Mutating a nanobody against a bacterial MaoC-like protein

The target is a bacterial MaoC-like domain-containing protein.

Target sequence: MKIPMAFEVGKTASITKKITLEDIESFAKISGDDQPVHLSADYASNTRFGGQIAHGTILVGLISAILGNVMAGDDYTVIFLGQSCKWISPVKLNDSVTAECLVTKVRNDKPIVSLSCICTNQDQVKVMEGTATVYIDAYPYKS

Starting nanobody, numbered sequentially along the chain: QVQLQESGGGLVQPGGSLRLSCAASGTLLKLNAVGWYRQAPGKERELVASILSNGGTAYAESVEGRFTISRDNVKNTLYLQMNSLKPEDTAMYYCRDKGTRSWGQGTQVTVSS

Computed backbone of the complex, before any changes:
Amino acid sequence: MKIPMAFEVGKTASITKKITLEDIESFAKISGDDQPVHLSADYASNTRFGGQIAHGTILVGLISAILGNVMAGDDYTVIFLGQSCKWISPVKLNDSVTAECLVTKVRNDKPIVSLSCICTNQDQVKVMEGTATVYIDAYPYKS
Amino acid sequence: QVQLQESGGGLVQPGGSLRLSCAASGTLLKLNAVGWYRQAPGKERELVASILSNGGTAYAESVEGRFTISRDNVKNTLYLQMNSLKPEDTAMYYCRDKGTRSWGQGTQVTVSS
């Protein structure tokens, strides 16, 4: 059973993404989370955040993108089995977020990989931490 | 038929800069994750930089803020700006569109000390 070298224990990968208003609006549309702290500058200015913030769950999508698009390579499909998240600090409109995953364990018997995850903003402030568990499936599938 | 054509490689001194281009036809680069890979003699091909459909970017640790990937959706062209070049950056550089699983022919970058 073979997995990509990018998923060997100790390997890391990251992506950096500026979180724009268009991103927040798109996520609100897809998720239905249209709470005004995300979408209304006037409303958000009167909250403890002083301005609009991103949905915390956007960060889970960044973790998924690292695993599937950055680490998997062309010959594998990454299947999300589990995720844990703790959100530490808000992501403000137009913050740049760097999400990073570190491979912590590869099972001997199945292509199941455990990773630790962290997200930081442009000021190196931690905004999220968590874990991911994925199944690494060969492409194309052979039964 | 998907075609990816790299250009912009060459010989450069350490500390110099190059800009690689990858022109695409038969596919739209904005639709997929696209990136630059490199292969030095006797080594495996490795990811250098990637840009995702949503604009997010990823870089190999070895190119730490020295390289910048970008995509021009109007020209359907992927770029790699390479600054502060080092001898260890010497390799054949390839453009990759992950959605179509397409590779370009490669462009040679040589950084001579």
């Amino acid at each position: 059973m073979k997995i990509p070298m990018a998923f060997e224990v100790g390997k890391t990968a990251s992506i950096t993404k500026k979180i724009t208003l268009e991103d927040i609006e798109s996520f609100a549309k897809i998720s239905g989370d249209d709470q005004p702290v995300h979408l209304s500058a006037d409303y958000a200015s009167n909250t403890r955040f002083g301005g609009q913030i991103a949905h915390g769950t956007i960060l889970v999508g960044l973790i998924s993108a690292i695993l599937g698009n950055v680490m998997a390579g062309d010959d594998y499909t990454v299947i999300f089995l589990g995720q844990s998240c703790k959100w530490i600090s808000p992501v403000k409109l137009n913050d740049s977020v760097t999400a990073e995953c570190l491979v912590t364990k590869v099972r001997n018997d199945k292509p199941i990989v455990s990773l630790s995850c962290i997200c930081t903003n442009q000021d190196q402030v931690k905004v999220m931490e968590g874990t991911a568990t994925v199944y690494i499936d060969a492409y194309p599938y052979k039964s | 038929q998907v075609q990816l054509q790299e250009s912009g490689g060459g010989l450069v001194q350490p500390g110099g800069s190059l800009r690689l281009s990858c022109a695409a036809s038969g596919t739209l680069l904005k639709l997929n994750a696209v990136g630059w890979y490199r292969q030095a003699p006797g080594k495996e091909r490795e990811l250098v930089a990637s840009i995702l459909s949503n604009g997010g970017t990823a870089y190999a640790e070895s190119v730490e803020g020295r390289f910048t990937i970008s995509r021009d959706n109007v020209k359907n062209t992927l770029y790699l700006q390479m600054n502060s070049l080092k001898p260890e950056d010497t390799a054949m550089y390839y453009c990759r569109d992950k959605g179509t699983r397409s590779w370009g022919q490669g462009t040679q970058v040589t950084v001579s000390s």

All structures and outcomes here are computed predictions, and none has been checked by experiment.

1. In the nanobody, CDR2 residue N54 touches target K17 and shares a backbone hydrogen bond with it, while A58 rests on target I15 and V70. In CDR3, R96 forms a salt bridge with target D74. What do N54→G, A58→Y and R96→H do together? Result: Predicted binding is improved, and this mutant becomes the running best. G54 keeps the backbone bond, Y58 lies against target V70, and H96 hydrogen-bonds to target D74. Binder K98 now leans on target N69 and bonds to the backbone of G73 instead of N69. Tyrosine may cover the hydrophobic valine better, but no mutation can be credited alone.

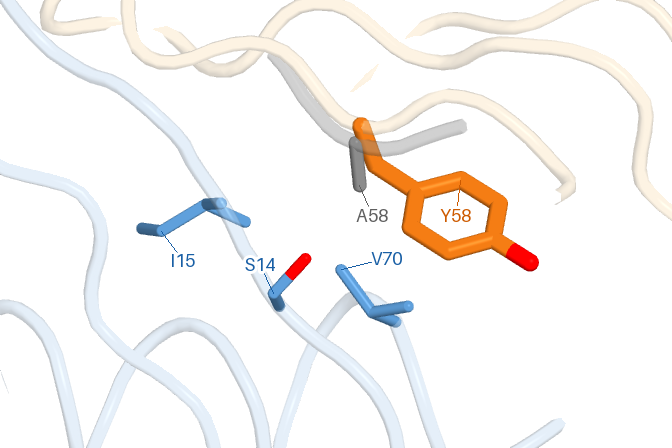
A58→Y beside target S14, I15 and V70, with the old side chain gray, the new one orange and target residues blue. Dashes in these pictures mark polar contacts in a single prediction; the discussion ignores those that don't recur across predictions.

2. Binder L52 touches target I15 and N69, and G54 bonds to target K17. In CDR3, R101 lies against target D74 and Y139 and pairs with D75. How do L52→V, G54→L and R101→K fare? Result: Predicted binding is greatly reduced, and no reliable pose emerges. Keeping the positive charge at 101 is not enough to preserve this combination.

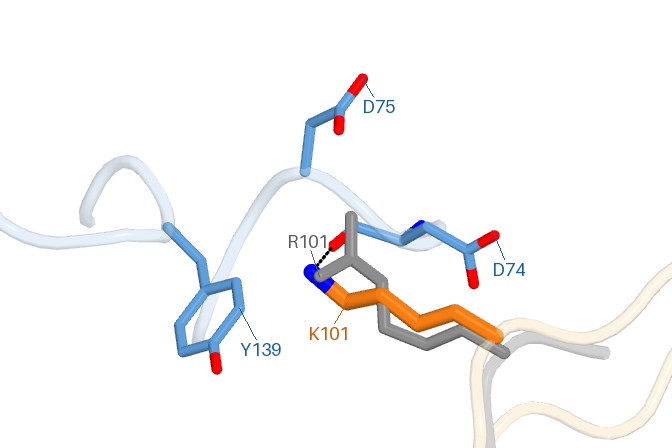
R101→K near target D74, D75 and Y139.

3. Binder A33, in CDR1, meets target N69, and Y58 meets target V70. K98 touches target N69 and bonds to the backbone of A72 and G73. What follows from A33→H, Y58→M and K98→Y? Result: The mutant cannot be placed with confidence, and predicted binding is sharply reduced. Two new rings may crowd target N69.

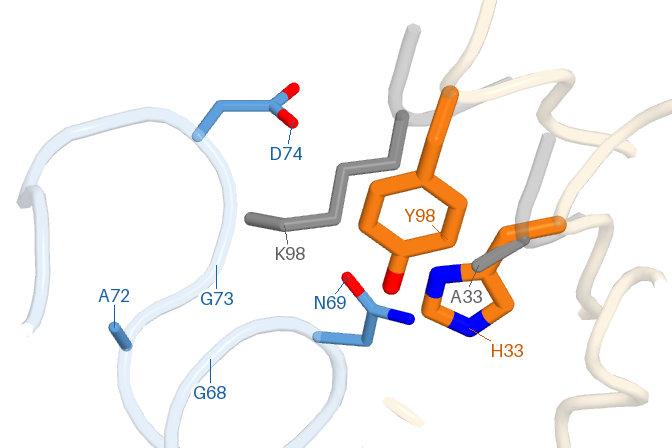
K98→Y and A33→H with target G68, N69, A72, G73 and D74.

4. In CDR2, G56 only grazes target T16 and K17, while T57 bonds to target T16, backbone to backbone. What about G56→E with T57→Q? Result: Predicted binding is essentially unchanged, so the running best stays. E56 reaches target I15, K17 and L62, but binder L52 loses I15, perhaps cancelling the gain. Q57 keeps the backbone bond, which needs no particular side chain.

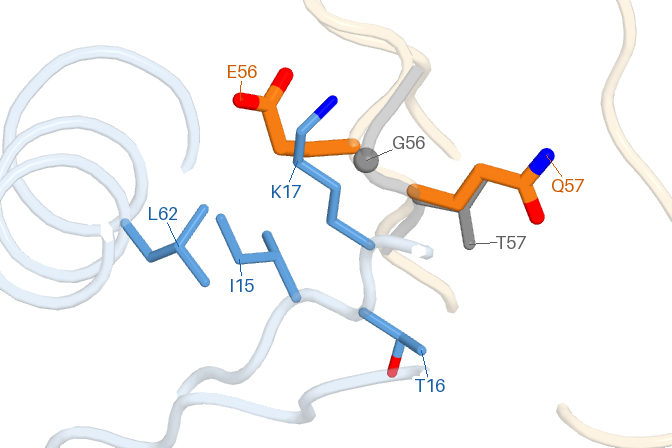
G56→E and T57→Q with target I15, T16, K17 and L62.

5. Binder S53 has no lasting target contact, G56 skims target T16 and K17, and H96 bonds to target D74. Where do S53→I, G56→A and H96→R lead? Result: Predicted binding is reduced. I53 gains no steady contact, A56 meets target I15 and K17, and R96 restores the salt bridge. However, binder L52, K98 and R101 lose their packing against target I15, N69 and D74, respectively, which may outweigh those gains.

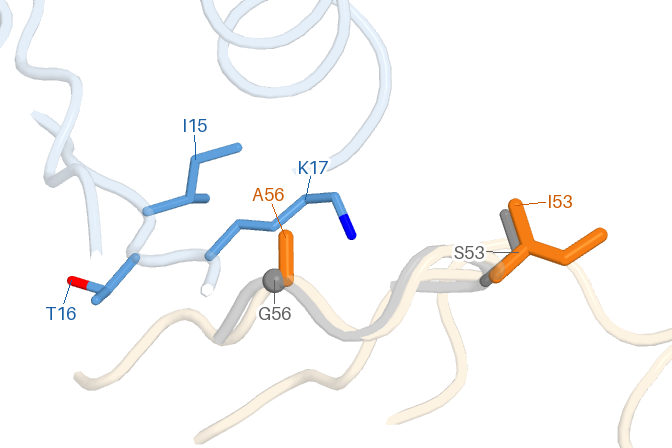
G56→A and S53→I with target I15, T16 and K17.

6. With binder G56 just brushing target T16 and K17, and Y58 on target V70, what do G56→L and Y58→W bring? Result: Predicted binding is greatly reduced, with no dependable pose. Enlarging both residues may overfill the space between CDR2 and the target.

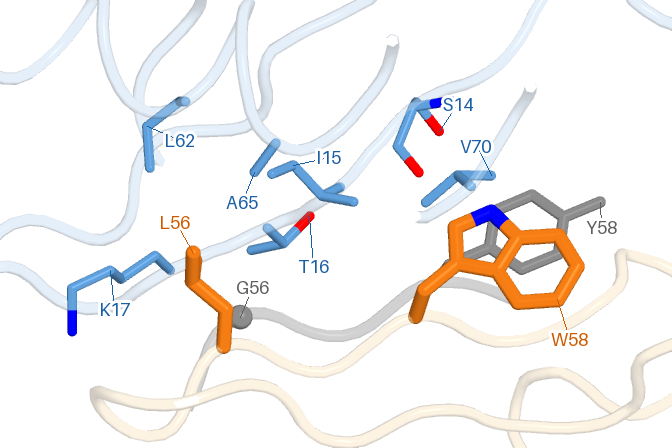
Y58→W and G56→L with target S14 to K17, L62, A65 and V70.

7. L28, in CDR1, makes no consistent contact with the target. Does L28→I matter? Result: Predicted binding is about the same, and the mutation is not kept. I28 also stays out of the interface, which likely explains this.

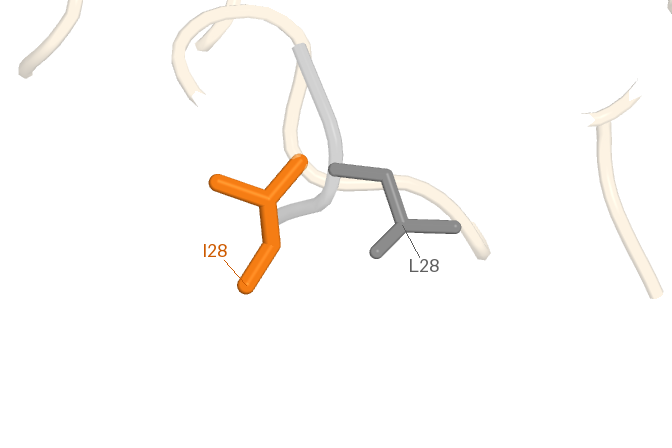
L28→I, with no target residue near enough to draw.

8. Binder A33 rests against N69 on a target helix. What happens with A33→T? Result: Predicted binding is improved, giving a new running best. T33 keeps the packing and adds a hydrogen bond to target N69, probably because its small hydroxyl suits the amide. Elsewhere, binder L47 gains contact with target V70, and L52 leaves target N69.

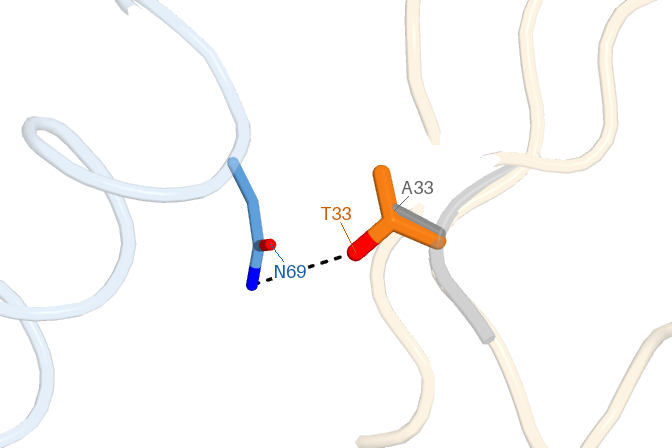
A33→T beside target N69.

9. Binder L52 now sits against target I15 and A65. How does this hydrophobic patch respond to L52→F? Result: Predicted binding is reduced, although F52 keeps both contacts and adds target N69 and V70. The contacts do not explain the loss; the rigid ring may fit less comfortably.

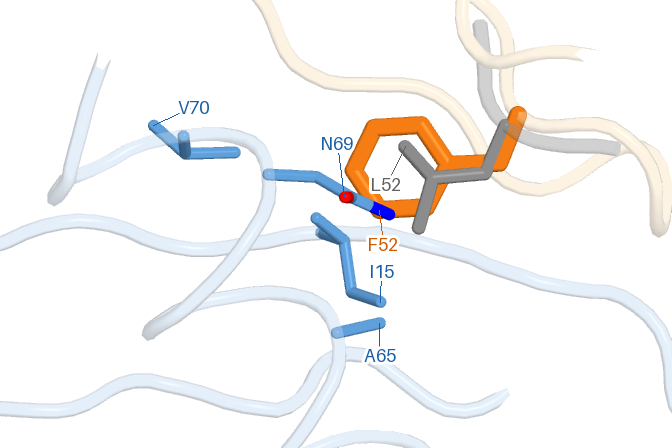
L52→F among target I15, A65, N69 and V70.

10. Binder R101 lies along the target loop residues D74 and Y139. What is the effect of R101→T? Result: This single mutation greatly reduces predicted binding. T101 touches target D74 but not Y139, and binder K98 loses its bond to target A72. Arginine's reach, and perhaps its charge beside an acidic loop, appears important.

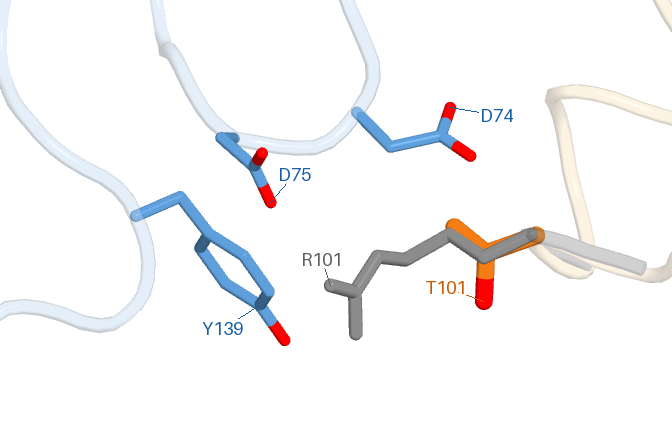
R101→T near target D74, D75 and Y139.

11. Binder G56 grazes target T16 and K17, T57 bonds to target T16, and K98 engages target N69, A72 and G73. What comes of G56→S, T57→S and K98→R? Result: Predicted binding is sharply reduced. Yet S56 touches target I15, S57 keeps the backbone bond, and R98 bonds to target G68, N69 and G73 and pairs with D74. The bond to target A72 is gone, but the contacts offer no clear explanation.

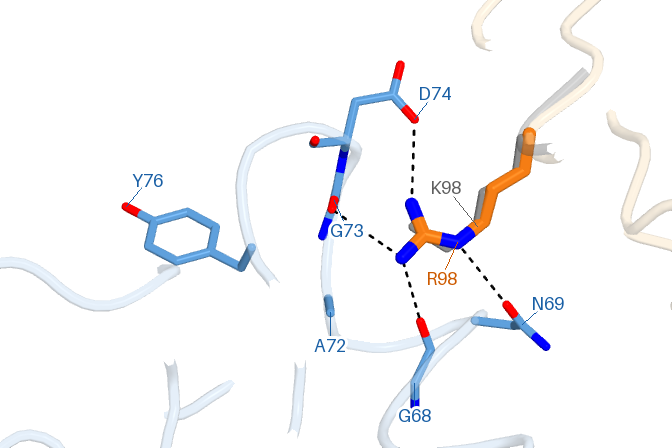
K98→R with target G68, N69, A72, G73, D74 and Y76.

12. Binder L52 touches target I15 and A65, G56 skims target T16 and K17, and Y58 covers target A13 and V70. How do L52→Y, G56→R and Y58→N perform? Result: No convincing pose is found, and predicted binding is greatly reduced. Crowding at 52 and 56, or losing the ring at 58, could be responsible.

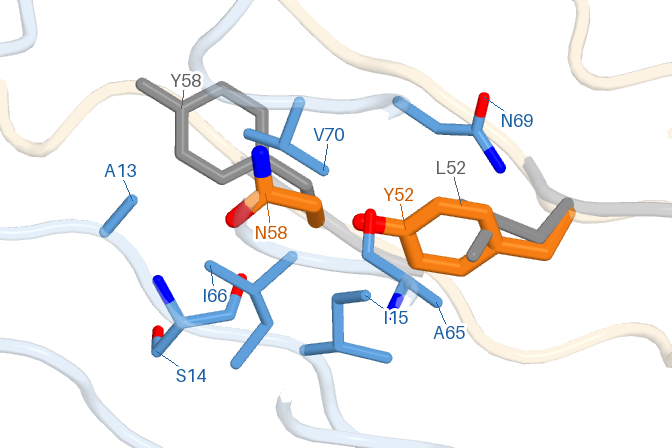
L52→Y and Y58→N, overlaid on the earlier pose, with target A13 to I15, A65, I66, N69 and V70.

13. Given binder L52 on target I15 and A65, and T57 bonded to target T16, what if L52→F comes with T57→I? Result: Predicted binding is reduced. F52 again adds target N69 and V70, I57 retains the backbone bond, and binder K98 loses its bond to target A72. Judging by mutant 9, phenylalanine could account for the decline.

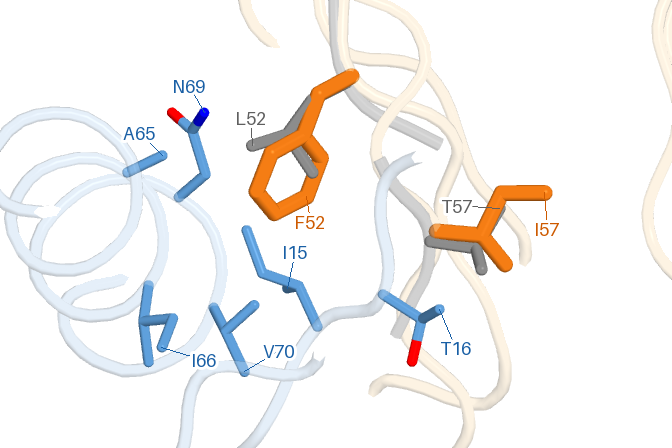
L52→F and T57→I with target I15, T16, A65, I66, N69 and V70.

14. Binder T33 hydrogen-bonds to target N69, T57 to target T16, and K98 to target A72 and G73. What do T33→L, T57→V and K98→H yield? Result: Predicted binding is heavily reduced, and the pose is uncertain. Leucine lacks the hydroxyl, and histidine may be too short to replace lysine.

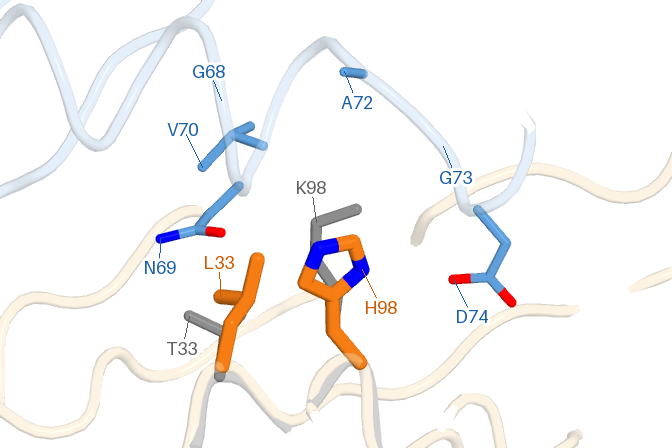
K98→H and T33→L, overlaid on the earlier pose, with target G68 to V70 and A72 to D74.

15. Binder G55 scarcely reaches target T16, and G56 only brushes target T16 and K17. What about G55→D with G56→A? Result: Predicted binding is improved, and both mutations enter the running best. D55 remains peripheral, A56 settles against target I15 and K17, and binder L47 loses target V70. The methyl group may fill a small gap, and aspartate may favor the nearby lysine. Neither is tested alone, and A56 also appeared in the less successful mutant 5.

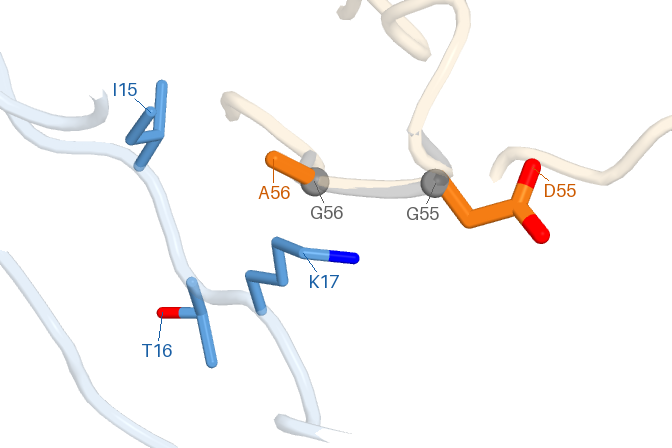
G56→A and G55→D with target I15, T16 and K17.

16. With binder A56 against target I15 and K17, what does A56→I do? Result: It reduces predicted binding, even though I56 also reaches target L62. A bulky, branched side chain may sit awkwardly here.

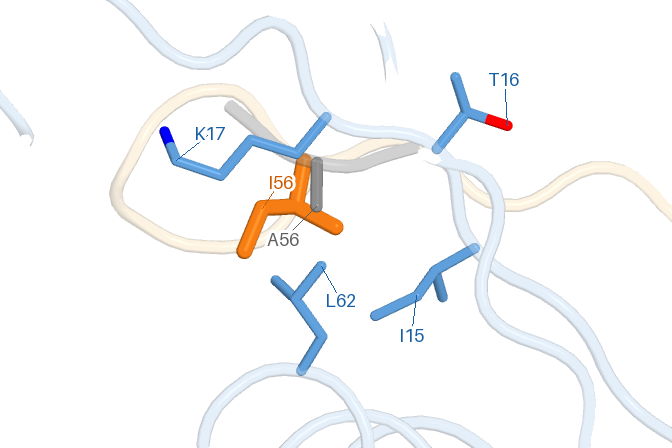
A56→I beside target I15, T16, K17 and L62.

17. Binder L52 now touches target N69, and G54 has its backbone bond to target K17. How do L52→F and G54→H compare? Result: Predicted binding is greatly reduced despite added contacts. F52 gains target I15, A65 and V70, H54 keeps the bond and leans on target K17, and binder K98 pairs with target D74. Histidine may compound the cost of phenylalanine, though the contacts do not show how.

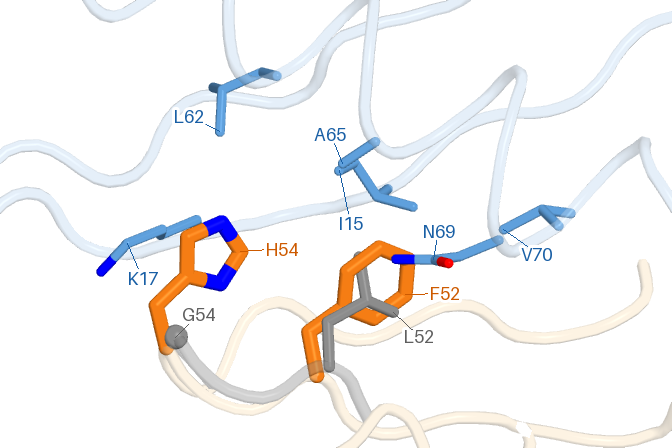
L52→F and G54→H with target I15, K17, L62, A65, N69 and V70.

18. Binder T33 bonds to target N69, K98 to target A72 and G73, and R101 engages target D74, D75 and Y139. What follows from T33→A, K98→Y and R101→D? Result: Predicted binding is sharply reduced, with no trustworthy pose. Lost hydrogen bonds and a negative charge beside the target's aspartates are plausible causes.

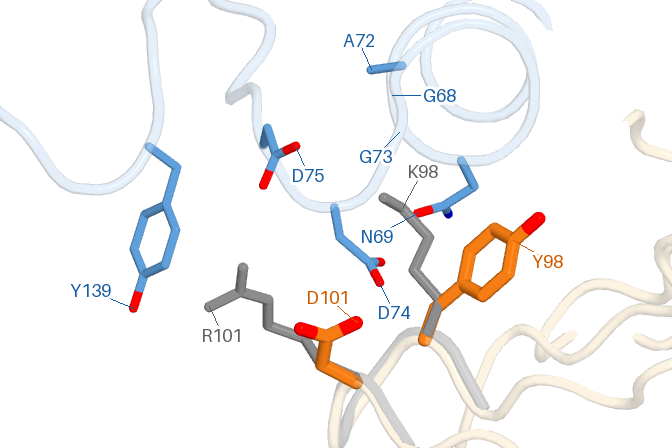
K98→Y and R101→D, overlaid on the earlier pose, with target G68, N69, A72 to D75 and Y139.

The best design overall is mutant 15, whose predicted binding is greatly improved over the start and whose interface is modelled with confidence. It carries A33→T, N54→G, G55→D, G56→A, A58→Y and R96→H.

Final sequence: QVQLQESGGGLVQPGGSLRLSCAASGTLLKLNTVGWYRQAPGKERELVASILSGDATYYAESVEGRFTISRDNVKNTLYLQMNSLKPEDTAMYYCHDKGTRSWGQGTQVTVSS

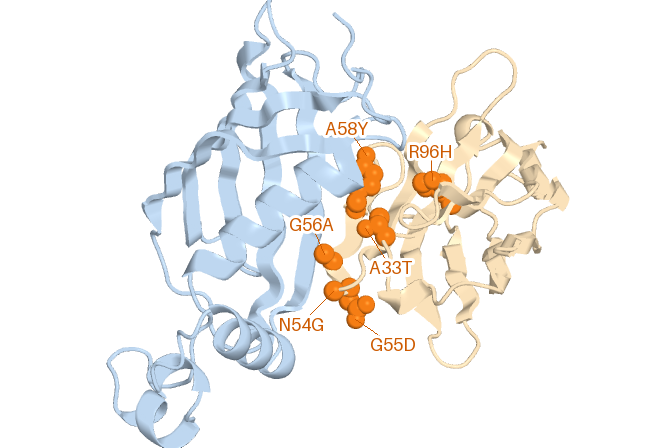
The final complex, with the target pale blue, the binder pale orange and side chains that differ from the start as orange spheres.

What, then, does this target want? Along its strand from I15 to K17, the predictions favor backbone hydrogen bonds from binder positions 54 and 57, with small residues at 54 and 56. Against target N69 and V70, they favor a compact hydrogen-bonding threonine at 33, leucine at 52 and tyrosine at 58. At the target loop from A72 to D75, they favor lysine at 98 for the backbone, histidine at 96 for D74, and a long, positive arginine at 101 that also reaches target Y139.

Single mutations support the choices at 33, 52, 56 and 101; the others rest on combinations. The predictions disfavor phenylalanine at 52, isoleucine at 56 and a short residue at 101, and every mutant that replaces K98 fares much worse. Extra contacts alone are a poor guide to predicted binding.